An aspartate in a loop lay at the centre of the site on the target, a carrier domain-containing protein from Actinomycetes. The binder was an antibody Fv, and both of its chains met this residue.

Target sequence: MDHDEALEKVKESILRVVPDADFTRLSPDEPLRETLDIDSMDFLGIVEVLIERTGLRIDEDDYPHLATLSSSADFLVTHGA

Starting design: VH: QVQLQESGPGLVKPSETLSLTCTVSGFSVTRFDLHWVRQAPGKGLEWLGVIDRDGDTYYNTPFTSRLTISVDTSKNQFSLKLSSVTAADTAVYYCAREALTRLSHWGQGTLVTVSS VL: EIVLTQSPDFQSVTPKEKVTITCRASQSVDVILHWYQQKPDQSPKLLIKHASNPHSGIPSRFSGSGSGTDFTLTINSLEAEDAATYYCQQYSNGTLTFGQGTKLEIK

Predicted complex (target, then binder):
């Protein structure tokens, strides 16, 4: 999976939880949770969708790598999704 | 922590310009779309307008000729000016930060009375 | 412009009862409808987002449902502190609108 495919999977997973997300106004390196004003339950929901779509194991120790669109895509590429 | 606080004169004379400032902390005015909302005594919430993170403004139709929203990035503030006020503009004025389509953080509000 | 019409405008309620407030949109907003609570002399607080997703820290007795044009806010087992005015809100087509509000008072 290349970075563009990974980024698209991340965006689709966010839209399942935050249906009004607008990625034309979100820089890939901006902090996701602050910028979208999502709470811990919303974030866990996004992680669950990512696990379902990719089959990857994502643990609490991995959450710092999911801080931005770009870092989330890098995480998926690195872990072979 | 995200905070917004309105400030400005509480009394404005008819026909003059109502001017308010919202001072924000915990975020930069350049990263979020920022709104003004008002509430006349005993009435509901009325959206006035927004300044987006690119500096573009969008105003509710009744206010397009009288309303100016602006940002001061050096002070991390944004402002409202409403010209030619009447008693009908007496209200509590709120500034708020947008989270996409919702207003997730609000200031405490400031009452502005328009009276001779 | 999308008009949001709430019902009722006012309701006198008894603690521990179930309370239902409706919001009707003049055209579809999908699930992009939000609810706010405003207590006397306070600013509004976000209560329910995206029709049915409670905001952080909101008591579990509050729930929302609906999509398209018909939306409901439910308070299961009302508490005295829930006496407030409730607003629905949408933000489509560049214009943000609120419903006219529903005021709940304790009997």
């Amino acid at each position: 999976m290349d970075h563009d495919e990974a980024l698209e999977k991340v965006k689709e997973s966010i839209l399942r939880v935050v249906p009004d997300a607008d990625f034309t106004r979100l820089s890939p390196d901006e902090p996701l949770r602050e910028t979208l004003d999502i709470d811990s339950m919303d974030f866990l929901g996004i992680v669950e969708v990512l696990i379902e779509r990719t089959g990857l194991r994502i643990d609490e120790d991995d959450y710092p790598h999911l801080a931005t669109l770009s870092s989330s895509a890098d995480f998926l590429v690195t872990h072979g999704a | 922590q995200v905070q917004l606080q309105e400030s400005g004169p509480g009394l404005v004379k008819p026909s003059e310009t109502l001017s308010l400032t919202c001072t924000v902390s915990g975020f930069s005015v350049t990263r979020f779309d920022l709104h003004w909302v008002r509430q006349a005594p005993g009435k509901g919430l009325e959206w006035l307008g927004v300044i987006d993170r690119d500096g573009d403004t969008y105003y509710n139709t009744p206010f397009t000729s009288r309303l100016t929203i602006s940002v001061d990035t050096s002070k991390n503030q944004f402002s409202l000016k409403l010209s030619s006020v009447t008693a009908a503009d007496t209200a509590v004025y709120y500034c708020a930060r947008e989270a996409l389509t919702r207003l997730s953080h609000w200031g405490q509000g400031t009452l502005v009375t328009v009276s001779s | 412009e999308i008009v949001l019409t709430q019902s009722p405008d006012f309701q006198s309620v008894t603690p521990k009862e179930k309370v239902t407030i409706t919001c009707r949109a003049s055209q579809s907003v999908d699930v992009i409808l939000h609810w706010y609570q405003q207590k006397p002399d306070q600013s509004p607080k976000l209560l329910i987002k995206h029709a049915s997703n409670p905001h952080s820290g909101i008591p579990s007795r509050f729930s929302g449902s609906g999509s398209g044009t018909d939306f409901t806010l439910t308070i299961n087992s009302l508490e005295a502190e829930d006496a407030a005015t409730y607003y629905c809100q949408q933000y489509s087509n560049g214009t943000l609108t609120f419903g006219q509000g529903t005021k709940l008072e304790i009997k």

All structures were predicted, and each mutation's effect was inferred from the modelled interface rather than measured. Heavy- and light-chain residues carry the prefixes H: and L:, while target residues have none. Numbering is sequential along each chain.

The aspartate, D20, lay against CDR-H3, CDR-L1 and CDR-L2. The heavy chain also reached R25, E30 and the stretch from E34 to D37, and the light chain covered V18, P19, D39 and D42. The starting design served as the first lead.

## Candidate 1: H:F32Y

H:F32Y in CDR-H1 was predicted to weaken binding greatly. Phenylalanine had rested against E34 and T35; tyrosine stayed against T35 but hydrogen-bonded to the E34 backbone. The new bond apparently could not replace the original ring packing.

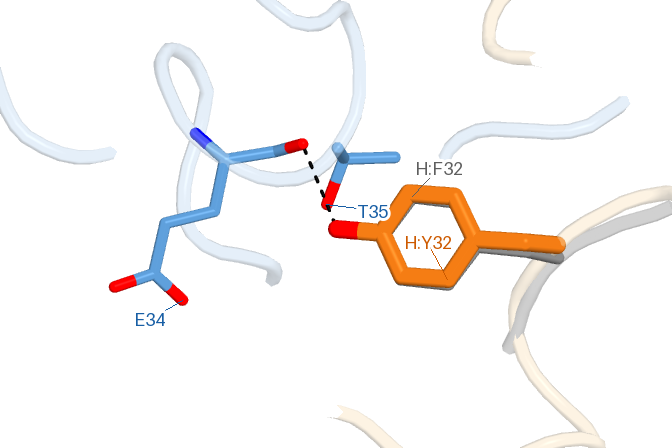
H:F32Y beside E34 and T35, with the old side chain gray, the new one orange and target residues blue. Dashes in these pictures mark polar contacts in a single prediction; the discussion ignores those that don't recur across predictions.

## Candidate 2: H:A99R

With H:A99R in CDR-H3, predicted affinity decreased sharply. Alanine had fitted against D37, whereas the variant could not be placed reliably. Despite its complementary charge, arginine was probably too large for the space.

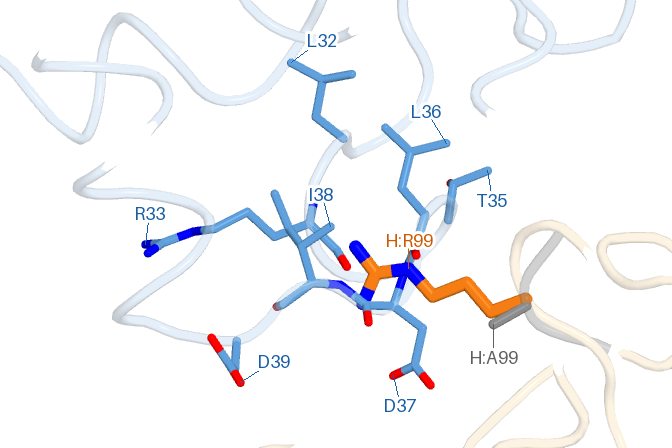
H:A99R overlaid on the lead's pose, near L36, D37 and I38.

## Candidate 3: H:R53Y

The CDR-H2 mutation H:R53Y underperformed the current lead in silico. It replaced a like-charge contact with R25 by a hydrogen bond, but H:D54 lost its salt bridge to R25, and H:R31 and H:F32 let go of T35. These losses may have outweighed the relief of repulsion.

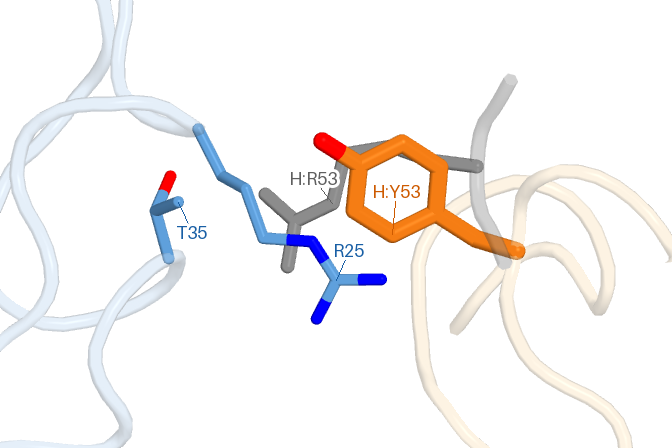
H:R53Y with R25 and T35.

## Candidate 4: H:R102V

By the model, H:R102V made the antibody far less likely to bind. This CDR-H3 arginine had hydrogen-bonded to the backbone of L36 and D37. Valine's short, nonpolar side chain cannot do so, which may explain why no dependable arrangement emerged.

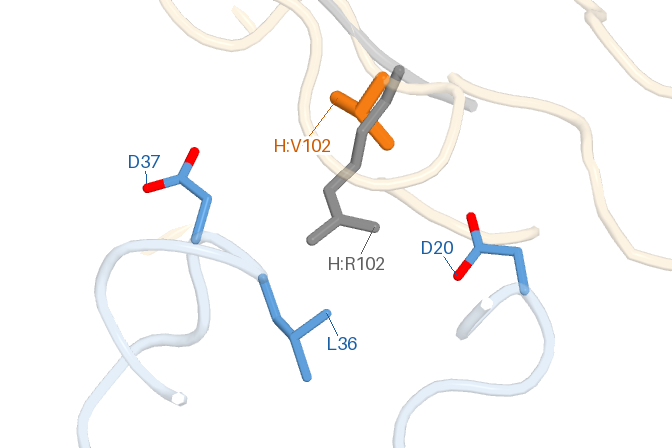
H:R102V superimposed on the lead's pose, with D20, L36 and D37.

## Candidate 5: L:I32F

L:I32F in CDR-L1 was expected to reduce affinity substantially. Phenylalanine lay against P19 and D20 as isoleucine had, yet H:L100 and H:R102 lost contact with L36. The larger ring plausibly disturbed the seating of CDR-H3.

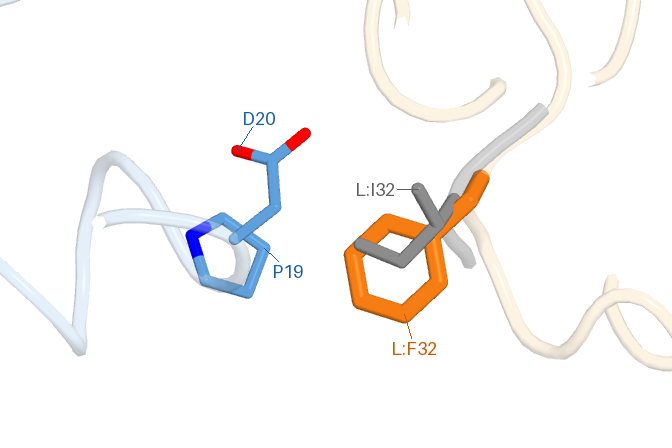
L:I32F next to P19 and D20.

## Candidate 6: H:R31Y

Predicted affinity decreased with H:R31Y in CDR-H1. Arginine had formed a salt bridge with E30 and a hydrogen bond to T35, while tyrosine only grazed E30. A neutral ring seemed poorly suited to this acidic edge.

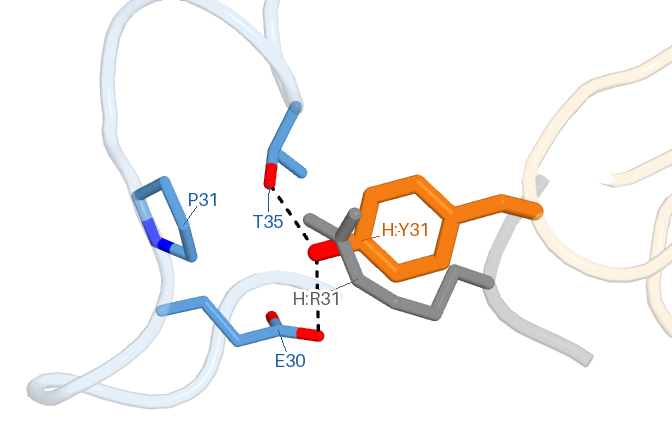
H:R31Y near E30, P31 and T35.

## Candidate 7: L:H50M

L:H50M in CDR-L2 underperformed by a wide margin in silico. Histidine had lain across V18, P19 and D20 and hydrogen-bonded to D20; with methionine, the binding geometry was uncertain. The flat, polar ring probably combined packing and bonding in a way a flexible thioether could not.

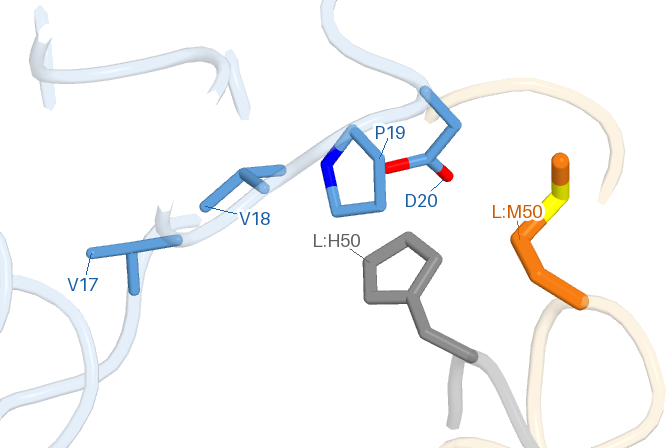
L:H50M alongside V18, P19 and D20.

## Candidate 8: H:R31K

The conservative mutation H:R31K was predicted to weaken binding. Lysine kept the E30 salt bridge but not the hydrogen bond to T35. Together with the tyrosine result, this suggested that arginine's branched guanidinium group offered more than charge.

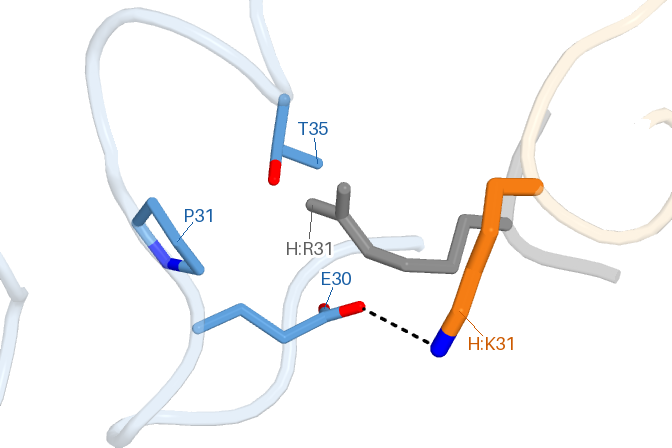
H:R31K with E30, P31 and T35.

## Candidate 9: H:T101V

H:T101V in CDR-H3 brought a steep decrease in predicted affinity. Threonine had nestled against D20, hydrogen-bonding through both backbone and side chain, and the variant had no well-defined placement. Since valine has nearly the same shape, the missing hydroxyl was the likely cause.

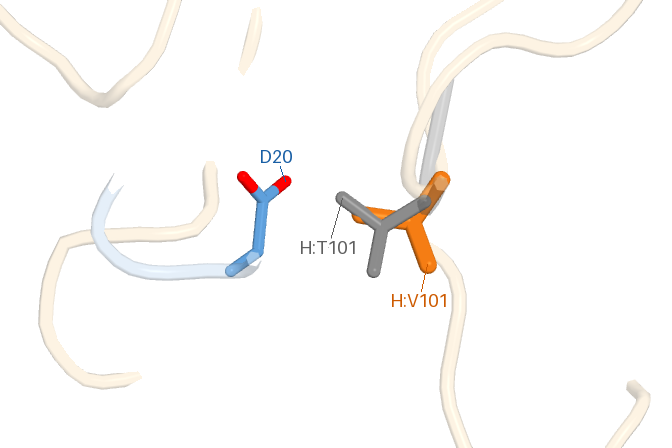
H:T101V beside D20.

## Candidate 10: H:T101S

H:T101S left predicted affinity essentially unchanged, and the current lead was retained. Serine kept the side-chain hydrogen bond to D20, supporting a role for the hydroxyl, but lost the backbone bond and packing. Elsewhere, new contacts with V18, D39 and D42 may have offset lost ones with T35 and the L36 backbone.

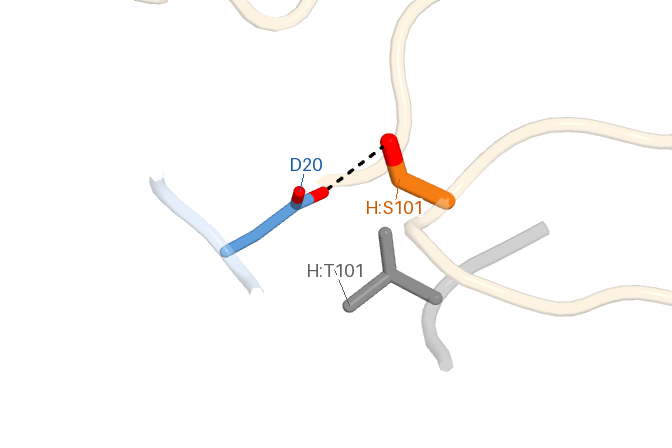
H:T101S beside D20.

## Candidate 11: H:F32S

H:F32S was expected to reduce affinity. Serine gave up the packing against E34 and T35, and H:R31 lost its bond to T35, although H:R97 gained one to the E34 backbone. As tyrosine had also fared poorly, this helical surface appeared to prefer a purely nonpolar ring.

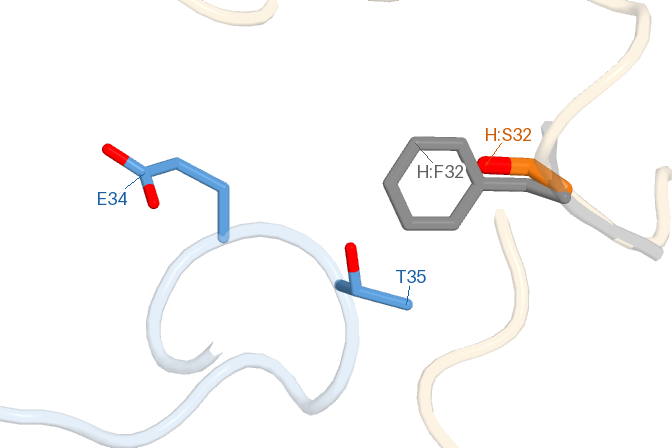
H:F32S near E34 and T35.

## Candidate 12: L:K49H

The framework mutation L:K49H made binding much less likely, by the model. Lysine had formed salt bridges with D39 and D42, but the variant's position on the target was unresolved. Histidine, shorter and mostly neutral, presumably could not serve these carboxylates.

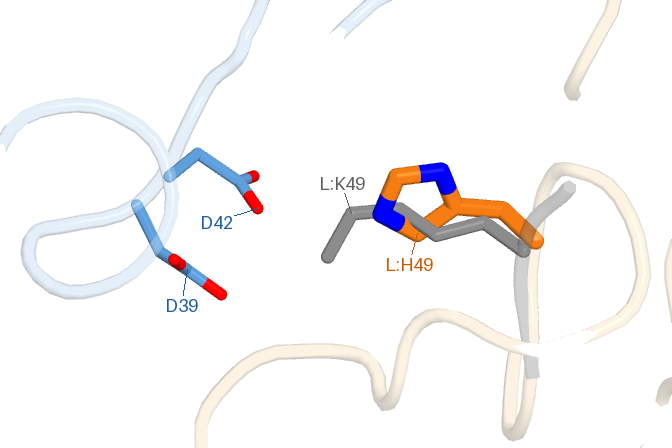
L:K49H overlaid on the lead's pose, with D39 and D42.

## Candidate 13: H:L100K

In silico, H:L100K in CDR-H3 underperformed the current lead. Leucine had sat against D20, A21 and L36; lysine stayed against D20 but turned to form a salt bridge with D22. That ion pair apparently did not repay the loss of A21 and L36.

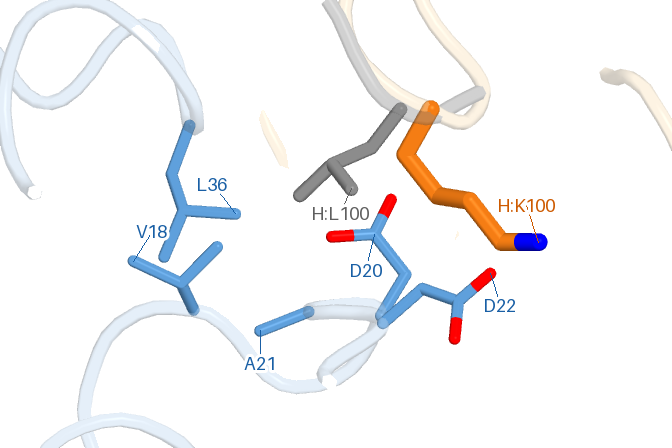
H:L100K among D20, A21, D22 and L36.

## Candidate 14: L:H34Y

L:H34Y in CDR-L1 was predicted to weaken binding. Histidine had only brushed D20, whereas tyrosine hydrogen-bonded to it, and L:H50 no longer packed there. The added partner may have crowded an already well-engaged aspartate.

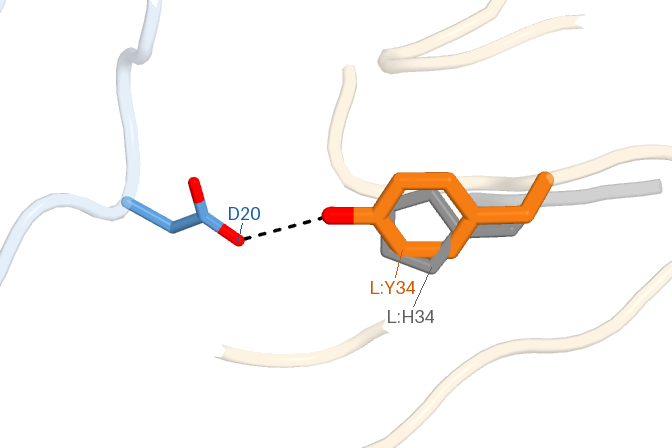
L:H34Y next to D20.

## Candidate 15: L:H55M

L:H55M in CDR-L2 was predicted to strengthen binding and gave the new lead. Histidine had made glancing contact with D39, and methionine only skimmed D37 and D39. Elsewhere, H:R53 gained a salt bridge with E30, while the bridges from H:D54 to R25 and H:R97 to D37 disappeared, as did the bond from H:R102 to the D37 backbone. These contacts did not readily explain the gain.

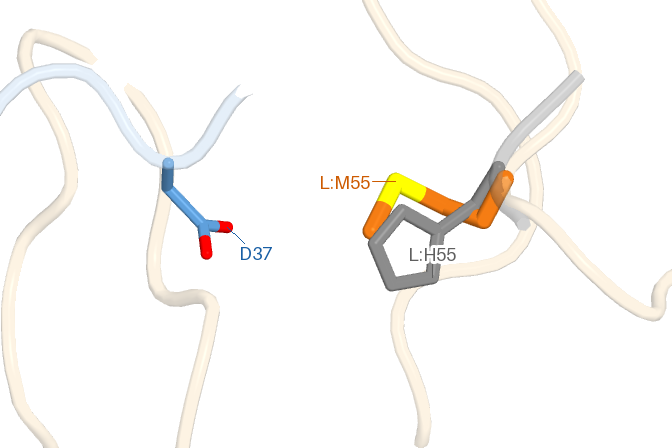
L:H55M near D37.

## Candidate 16: H:L100Q

Adding H:L100Q to the current lead increased predicted affinity, and the mutation was carried forward. Unlike lysine, glutamine preserved leucine's packing against D20, A21 and L36. A neutral amide may have suited the polar surroundings without being drawn toward D22.

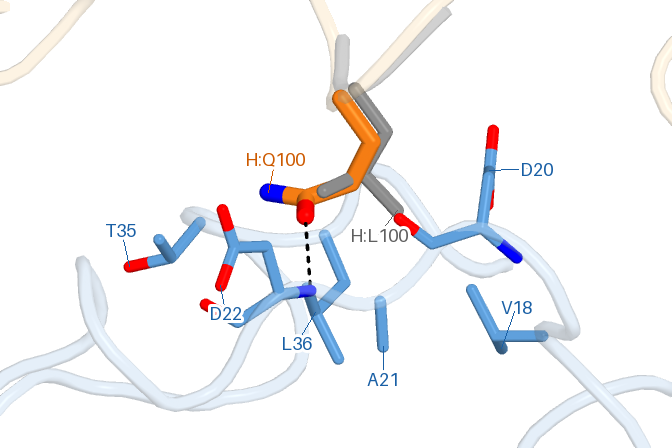
H:L100Q among D20, A21, D22 and L36.

## Candidate 17: H:E98G

H:E98G in CDR-H3 outperformed the current lead in silico and was kept. Neither residue made lasting contact with the target, but H:R102 regained its hydrogen bond to the D37 backbone. The benefit was probably indirect, arising from a more flexible loop or less negative charge near an acidic site.

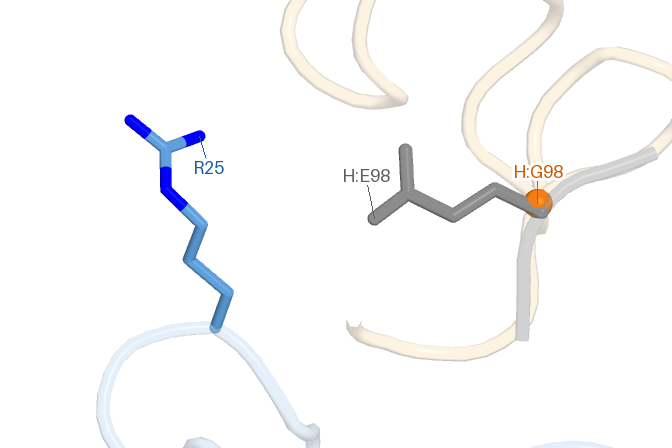
H:E98G with R25.

## The final design

The best design combined L:H55M+H:L100Q+H:E98G and was predicted to bind far more strongly than the starting design.

Final design: VH: QVQLQESGPGLVKPSETLSLTCTVSGFSVTRFDLHWVRQAPGKGLEWLGVIDRDGDTYYNTPFTSRLTISVDTSKNQFSLKLSSVTAADTAVYYCARGAQTRLSHWGQGTLVTVSS VL: EIVLTQSPDFQSVTPKEKVTITCRASQSVDVILHWYQQKPDQSPKLLIKHASNPMSGIPSRFSGSGSGTDFTLTINSLEAEDAATYYCQQYSNGTLTFGQGTKLEIK

In its confidently modelled interface, H:Q100 hydrogen-bonded to the D20 backbone and H:R102 formed a salt bridge with D20. The bridges from H:D54 to R25 and H:R97 to D37 were present again.

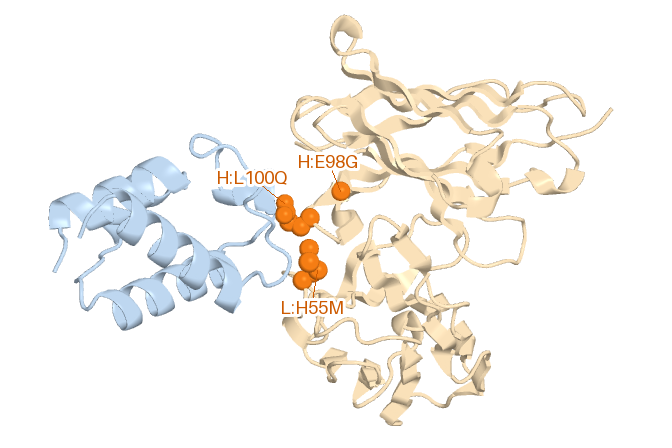
The final complex, with the target pale blue, the binder pale orange and side chains that differ from the start as orange spheres.

## What the predictions favored

The predictions favored surrounding D20 with compact, polar partners: a hydroxyl at H:101, histidine at L:50 and a neutral glutamine at H:100 that also reached A21 and L36. They favored long, basic side chains across this acidic site, with arginine at H:31 for E30 and T35, arginine at H:102 for the L36 and D37 backbone, and lysine at L:49 for D42. Packing was best served by phenylalanine at H:32, alanine at H:99 and isoleucine at L:32. At the margins, methionine at L:55 and glycine at H:98 were preferred, for less certain reasons.

The predictions disfavored added bulk at H:99, L:32 and L:34, and the removal of polar groups that engaged D20. They also weighed against new hydrogen bonds or salt bridges from a mutated side chain when these came at the cost of existing packing.